Engineer: A histidine is the signature residue of HPt domains, and the site on our target, an HPt domain-containing protein from Endozoicomonas, includes two.

The target sequence: MDNLEKYDQMLAEIRRDFLNKLEVISDKMKMLYEDPSLCFTDSQAFSEMKTIAHNLHGSAGTFGFKPISEAATPLDRLLTDLEQGYQGMSVDEQNLKRIRAMLSELIVSVDESLTRDDG

The starting minibinder: SKEEREEEVKEPAFEGLKDISKMVKENGDDFDAGDEYLMKKVRPLYAFIVDMFSDDKEFLEELLSRIENDEALRKFFGEELLEKIREKLKKLN

This is the structural model for those sequences.
């Protein structure tokens, strides 16, 4: 196998591994989207949403999924800001609407990448 | 040509370093287990790139310089890649 074929194979494996992660992440995001108020009433749900948004913001661009990284950025930023002021927080209708809209855009971006990419 | 195509690997390699540095800085010390196995795939990729260009002193010096002088890249790649590059450069001198 020549160097270029080996290099291309290694890149394809990296891309495939990231896509497998996205399938799991998509399922988790859709569950959170069905009831986003859980992020205010369940600290584990908040932590999961924050981790998803943060990891996609930071790493998706590295593997050729810049639209996903861009879609994750507003959600990651909002959840980071809320985390810094979360002591004693109640459900805030404005923040719930923002989270729902940002999460919806992120889910669409991830699902488009999953449905377009067979290989 | 094949030589021109191989040279085209260099620019993406340097752009990849920028992306990795950004990822490490934005995630901080909070690499989770999911990111660990991406590291297990990317580190061998860069080791292979070093092998591809093992007789290209200028490329290896630039690659070493970028990783050595970026704390995030040093954290991501560890000493193993740096030692590999240094050994290649030692043989070229």
């Amino acid at each position: 196998m020549d160097n270029l074929e080996k290099y291309d194979q290694m890149l394809a494996e990296i891309r495939r591994d990231f896509l497998n992660k996205l399938e799991v992440i998509s399922d988790k995001m859709k569950m959170l989207y069905e009831d986003p108020s859980l992020c205010f009433t369940d600290s584990q749900a908040f932590s999961e949403m924050k981790t998803i948004a943060h990891n996609l913001h930071g790493s998706a661009g590295t593997f050729g999924f810049k639209p996903i990284s861009e879609a994750a950025t507003p959600l990651d930023r909002l959840l980071t800001d809320l985390e810094q002021g979360y002591q004693g927080m109640s459900v805030d209708e404005q923040n719930l609407k923002r989270i729902r809209a940002m999460l919806s855009e992120l889910i669409v971006s991830v699902d488009e990448s999953l449905t377009r990419d067979d290989g | 040509s094949k030589e021109e195509r191989e040279e085209e690997v260099k620019e993406p390699a340097f752009e990849g370093l920028k992306d990795i540095s950004k990822m490490v800085k934005e995630n901080g010390d909070d690499f989770d287990a999911g990111d660990e196995y991406l590291m297990k795939k990317v580190r061998p990729l860069y080791a292979f790139i070093v092998d591809m260009f093992s007789d290209d002193k200028e490329f290896l010096e630039e690659l070493l310089s970028r990783i050595e002088n970026d704390e995030a890249l040093r954290k991501f790649f560890g000493e193993e890649l740096l030692e590999k590059i240094r050994e290649k450069l030692k043989k070229l001198n």

How do they meet?

Analyst: Two binder helices lie against a helical face of the target. Every structure and outcome here is computed, with nothing measured in a lab.

Engineer: What happens with Gly34→Pro and Lys41→Glu in the binder's second helix?

Analyst: The design ranks about the same, so the start remains the current lead. Position 34 grazes target Lys21 either way. Glu41 still touches target Ile14, but gives up salt bridges to target Glu13 and Asp17 and puts a like charge near the latter. Those bridges appear dispensable.

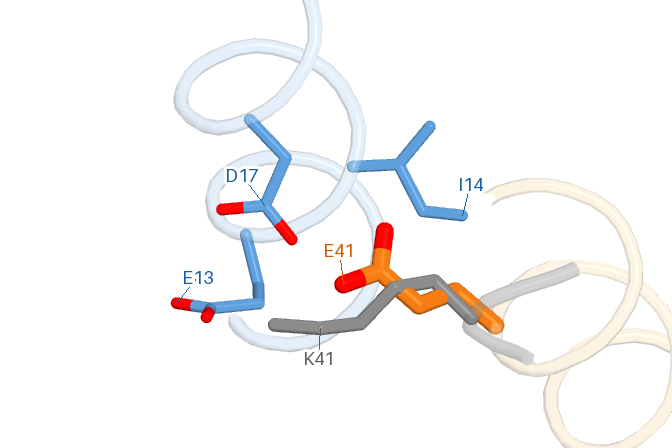
Lys41→Glu, with the old side chain gray, the new one orange, and target Glu13, Ile14 and Asp17 blue. These views use one predicted model apiece and draw its polar contacts as dashes; the text goes by what most predictions agree on, which may be fewer bonds.

Engineer: And Ile20→Leu, in the first helix, with Gly34→Leu?

Analyst: Predicted binding is essentially unchanged, and neither is kept. Leu20 rests more fully against target Thr62 than isoleucine does, while Leu34 only brushes target Asn55 and Ser59.

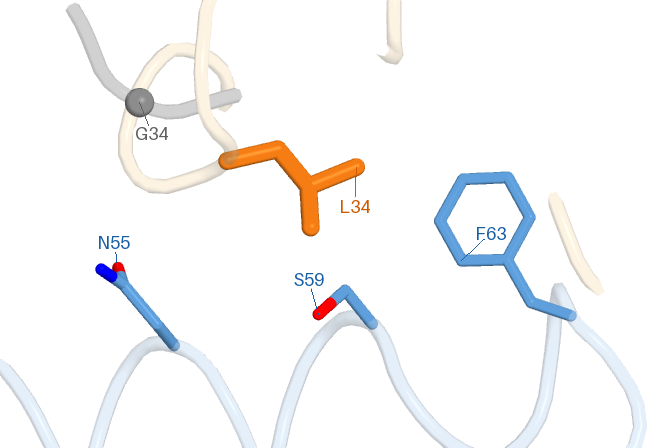
Gly34→Leu near target Asn55, Ser59 and Phe63, with the old binder overlaid on the new pose.

Engineer: What about Met23→Thr with Leu38→Glu?

Analyst: That pair is predicted to bind far worse, with no reliable placement on the target. In the current lead, Met23 covers target Gly58 and Ser59, and Leu38 meets target Phe63. Polar replacements probably suit this uncharged patch poorly, though either could be responsible.

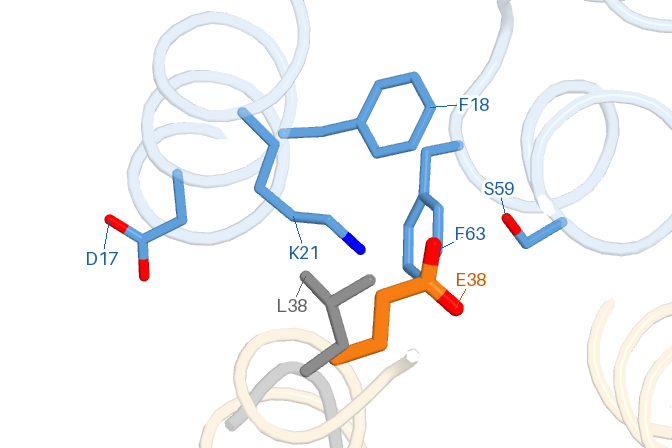
Leu38→Glu overlaid on the earlier pose, near target Asp17, Phe18, Lys21 and Phe63.

Engineer: How do Lys2→Ala and Leu45→Ile fare?

Analyst: The modelled interaction gets much weaker, and the pose becomes uncertain. Binder Lys2 normally pairs with target Asp2, while Leu45 nestles among target Tyr7, Met10 and Ile14. Isoleucine branches closer to the backbone and may fit badly there, but the lost charge could also matter.

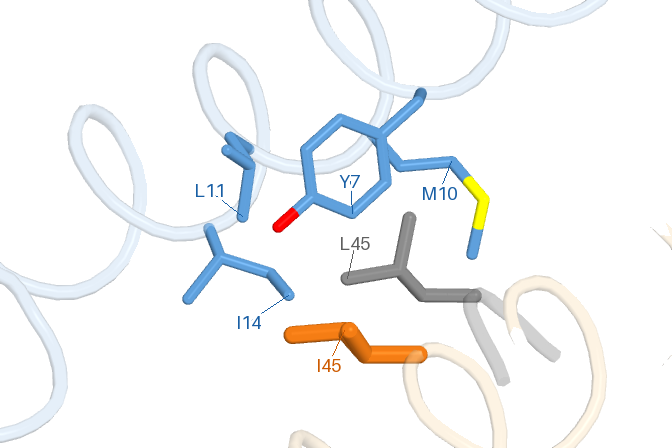
Leu45→Ile among target Tyr7, Met10, Leu11 and Ile14.

Engineer: And Ile20→Glu with Leu38→Ala?

Analyst: They are expected to reduce affinity sharply, leaving no dependable pose. Ile20 only skims target Thr62, whereas Leu38 leans on target Phe63. Alanine may be too short to reach that ring, although the added glutamate confounds the comparison.

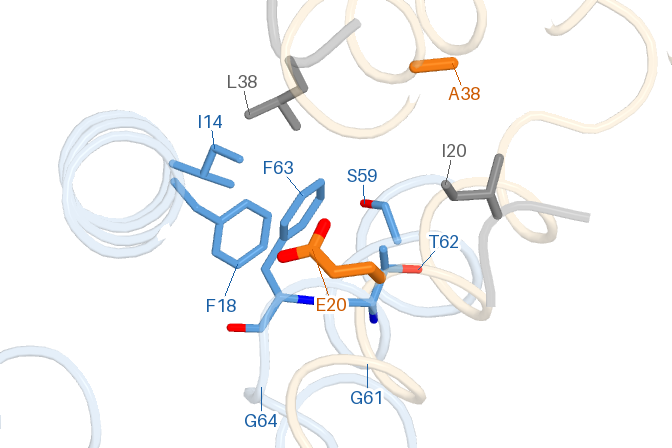
Leu38→Ala and Ile20→Glu overlaid on the earlier pose, near target Ile14, Phe18, Thr62 and Phe63.

Engineer: What do Glu6→Leu and Asp32→Val do?

Analyst: The ranking holds level, so the current lead stays. Position 6 contacts target Leu4 with either side chain, and loop residue 32 loses a faint contact with target Asn55. Binder Tyr37 gains a hydrogen bond to target Asp17, and binder Met52 reaches target Tyr7, without evident benefit.

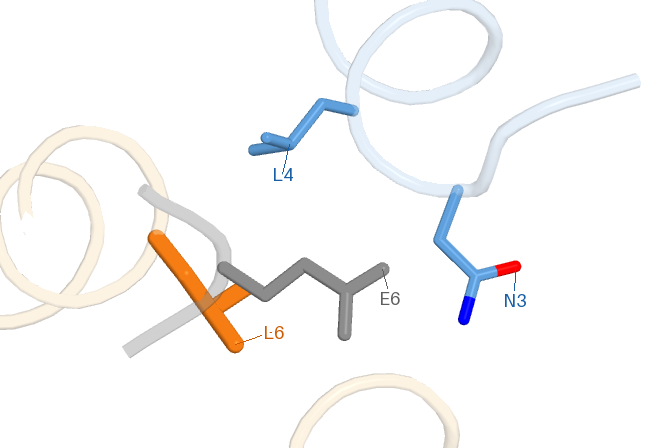
Glu6→Leu beside target Asn3 and Leu4.

Engineer: How about Glu26→Gln with Phe48→Asn?

Analyst: Expected affinity is about the same, and neither carries forward. Gln26 keeps a hydrogen bond to target His57 but loses the backbone one to target His54. Phe48 spans target Asn3, Lys6, Tyr7 and Met10; the smaller asparagine retains Met10 and hydrogen-bonds to the Asn3 backbone, perhaps compensating. Binder Met52 gains target Tyr7, while binder Asp35 loses its salt bridge to target Lys21.

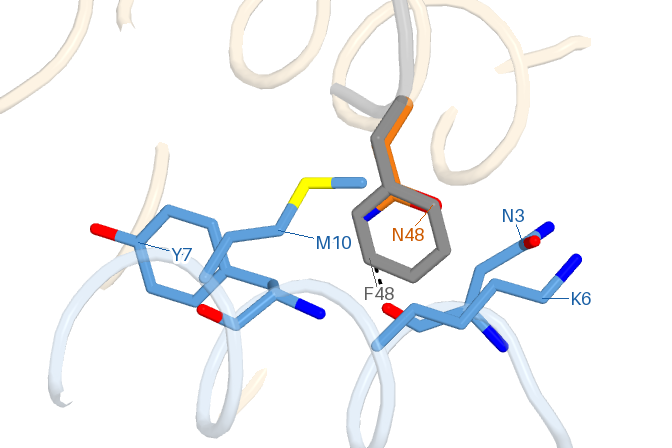
Phe48→Asn near target Asn3, Lys6, Tyr7 and Met10, with the old binder overlaid on the new pose.

Engineer: What follows from Val9→Arg and Ile49→Phe?

Analyst: This trial ranks far worse and yields no trustworthy pose. Val9 and Ile49 approach target Tyr7 from different helices. A long charged chain or a bulky ring could plausibly crowd that tyrosine.

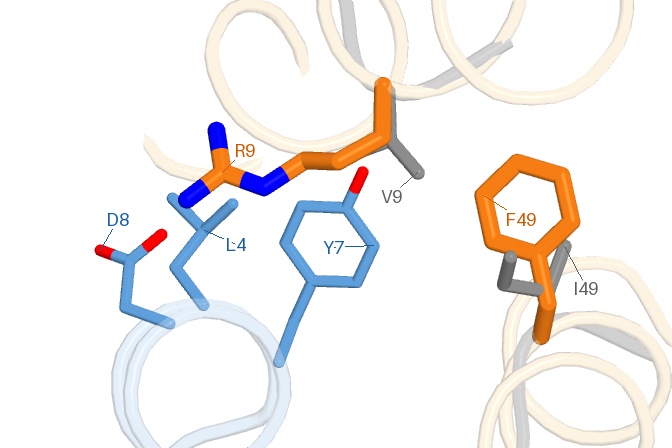
Val9→Arg and Ile49→Phe overlaid on the earlier pose, near target Leu4, Tyr7 and Asp8.

Engineer: And Phe48→Glu with Ile49→Trp?

Analyst: They are predicted to impair binding severely. Both original residues touch target Tyr7, and the variant has no settled placement. Charge beside target Met10, excess bulk beside the tyrosine, or both could explain it.

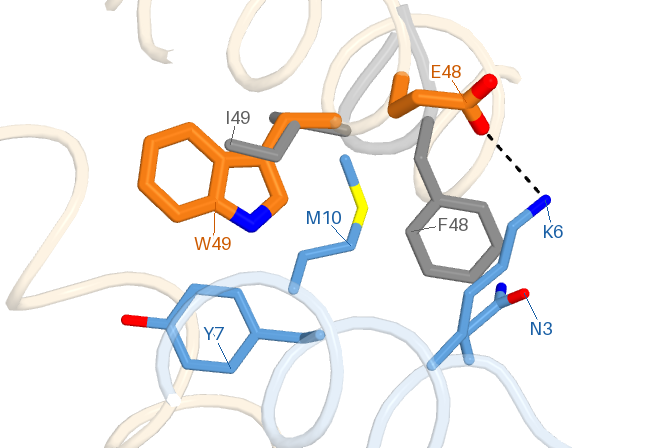
Phe48→Glu and Ile49→Trp beside target Asn3, Lys6, Tyr7 and Met10.

Engineer: What about Arg5→Ala with Phe48→Met?

Analyst: The modelled interaction gets far weaker, with no credible pose. Gone are Arg5, which lies along target Leu4, and the ring beside target Tyr7. Since asparagine is tolerated at binder position 48, suspicion leans toward losing the arginine, without proof.

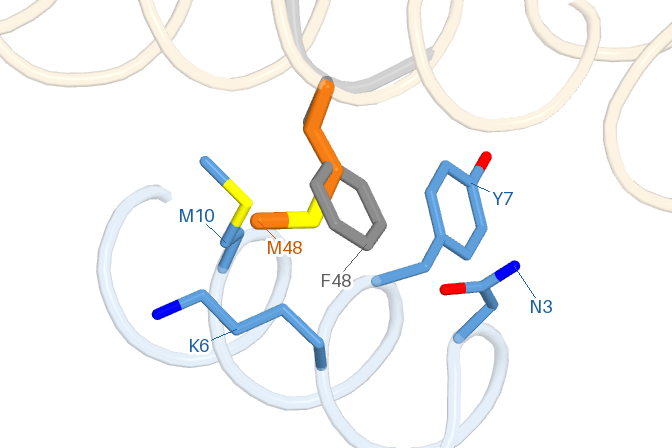
Phe48→Met overlaid on the earlier pose, near target Asn3, Lys6, Tyr7 and Met10.

Engineer: How do Met23→Ser and Phe48→Asp compare?

Analyst: That variant is predicted to bind much worse and cannot be placed reliably. Serine probably covers target Gly58 and Ser59 less well than methionine, and aspartate brings charge to a position facing target Tyr7 and Met10. Their effects cannot be separated.

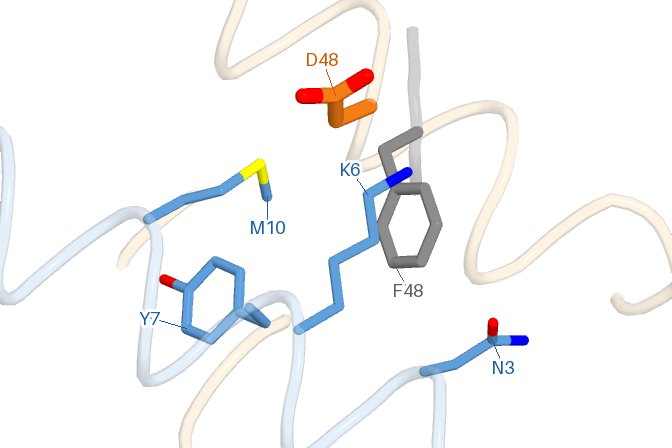
Phe48→Asp beside target Asn3, Lys6, Tyr7 and Met10.

Engineer: And Lys2→His with Arg5→Phe?

Analyst: A large reduction in affinity is expected, and the pose is unresolved. The originals contact target Asp2 and Leu4, respectively. That stretch of the target is acidic, so removing positive charges may be costly.

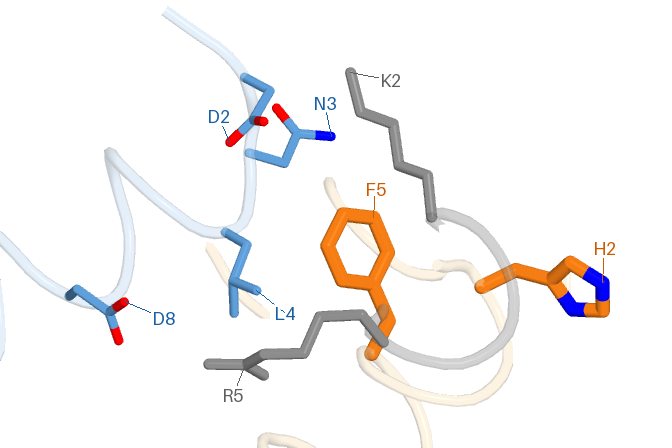
Arg5→Phe and Lys2→His near target Asp2, Leu4 and Asp8.

Engineer: What happens with Arg5→Asn and Asp32→Ile?

Analyst: It ranks worse, so the start is still the current lead. Asn5 retains target Leu4, Ile32 loses a glancing contact with target Asn55, and binder Tyr37 gains a hydrogen bond to the backbone of target Ile14. However, binder Glu6, Asp19 and Asp35 lose their respective interactions with target Leu4, Thr62 and Lys21, suggesting a broader loosening.

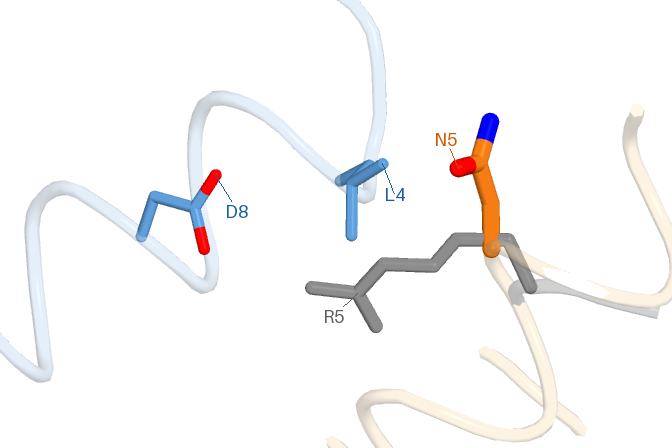
Arg5→Asn beside target Leu4 and Asp8.

Engineer: How about Pro12→Leu with Pro44→Glu?

Analyst: This design is predicted to bind far better and becomes the current lead. Before and after, position 12 only grazes target Tyr7, and position 44 target Met10, so their contacts explain little. Proline interrupts helical hydrogen bonding, and replacing one in each helix may help the binder seat itself. Binder Leu38 now also presses against target Ile14 and Lys21. Neither mutation can be credited alone.

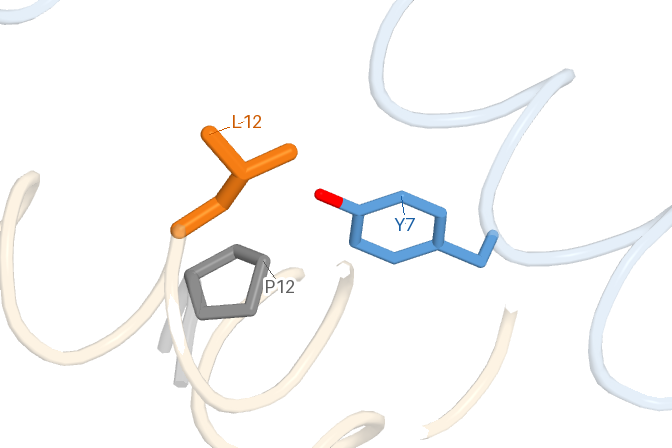
Pro12→Leu beside target Tyr7.

Engineer: On that background, what do Ile20→Pro and Leu38→Pro do?

Analyst: They are predicted to impair binding and are dropped. Pro20 loses a light touch on target Thr62. Leu38 contacts target Ile14, Asp17, Phe18, Lys21 and Phe63, whereas proline merely skims the first two. Binder Val42 also loses Phe63, although binder Leu12 picks up target Thr62 and Phe63, and binder Lys22 target Gly58. Lost packing and distorted helices are both plausible causes.

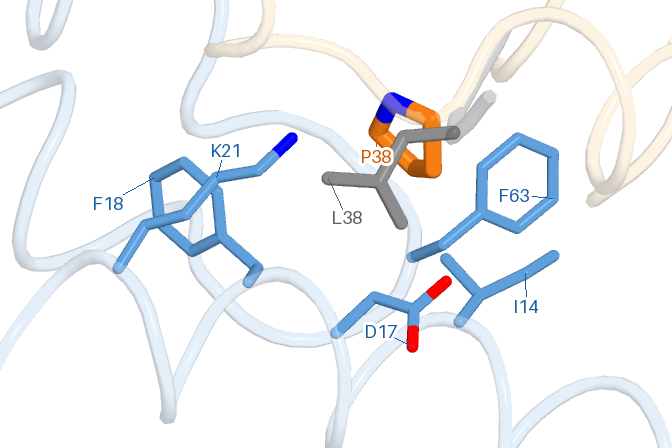
Leu38→Pro among target Ile14, Asp17, Phe18, Lys21 and Phe63.

Engineer: And Tyr37→Arg with Phe48→Ala?

Analyst: Modelled binding hardly changes, and the current lead stands. Arg37 turns a marginal contact with target Asp17 into a salt bridge, while Ala48 retains only target Met10. Elsewhere, binder Glu26, Asp35 and Met52 gain interactions with target His57, Phe63 and Tyr7, respectively, and binder Leu38 loses target Lys21. Gains and losses may cancel.

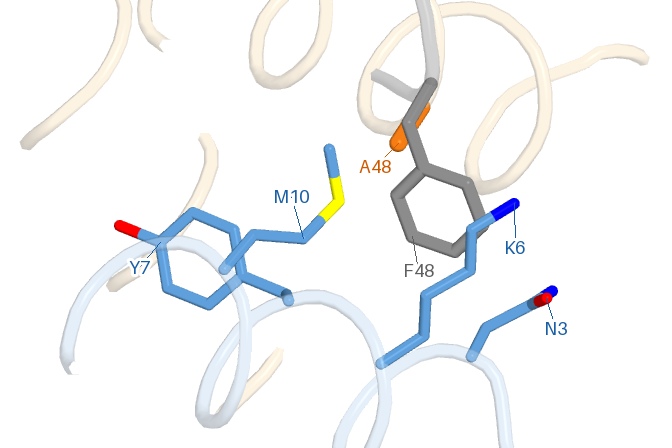
Phe48→Ala beside target Asn3, Lys6, Tyr7 and Met10.

Engineer: What about Asp35→Leu with Ala47→Asp?

Analyst: The modelled interaction gets stronger, and both carry forward. Position 35 trades a salt bridge with target Lys21 for nonpolar contact with target Phe63. Binder Met23 also reaches that ring, and binder Ile20 gains a backbone hydrogen bond to target Thr62. Position 47 has no lasting target contact in either form, so better burial of the ring is the likelier explanation, though the leucine is never tested alone.

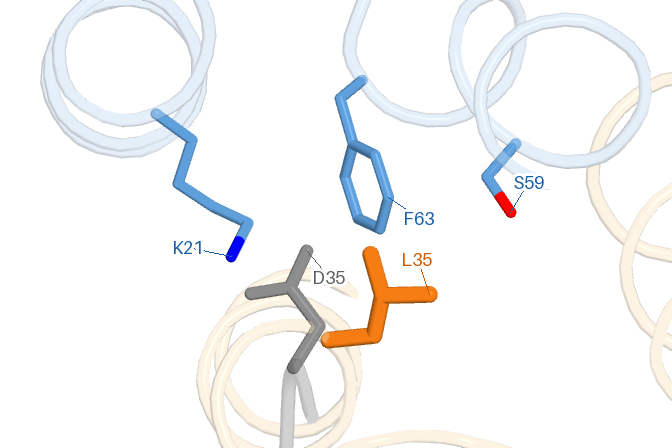
Asp35→Leu near target Lys21, Ser59 and Phe63.

Engineer: Which design is best overall?

Analyst: The one carrying Pro12→Leu, Pro44→Glu, Asp35→Leu and Ala47→Asp. It ranks far better than the start, and its interface is predicted with confidence.

Its sequence: SKEEREEEVKELAFEGLKDISKMVKENGDDFDAGLEYLMKKVRELYDFIVDMFSDDKEFLEELLSRIENDEALRKFFGEELLEKIREKLKKLN

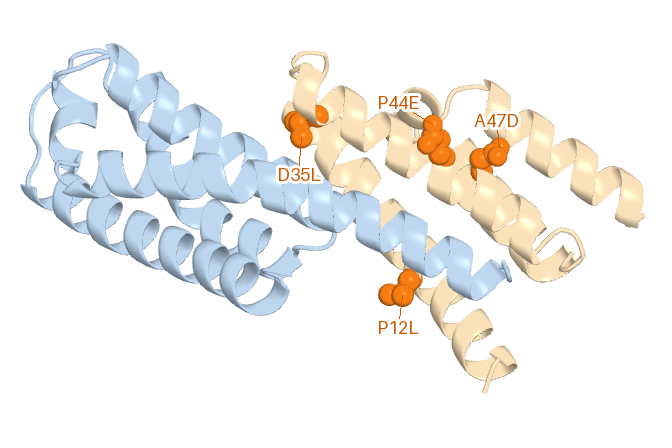
The final complex, with the target pale blue, the binder pale orange, and side chains that differ from the start as orange spheres.

Engineer: So what does this target want from a binder?

Analyst: The predictions favor two helices free of internal prolines, covering two nonpolar patches. Around target Phe63, they favor hydrophobic side chains with enough reach: binder Met23, Leu35 and Leu38, supported by Val42. Around target Tyr7, Met10 and Ile14, they favor keeping the aliphatic binder residues Val9, Leu45 and Ile49. Binder Arg5 also looks worth preserving, as it touches target Leu4 and, in the final design, pairs with target Asp8.

Because the mutations come in pairs, individual preferences remain inferences. The predictions disfavor small polar residues at binder position 23, shortening or charge at 38, large aromatics at 49, and possibly acids at 48, although asparagine and alanine are tolerated there alongside their partner mutations. The salt bridges from binder positions 35 and 41 appear expendable, so close nonpolar fit on well-formed helices comes first.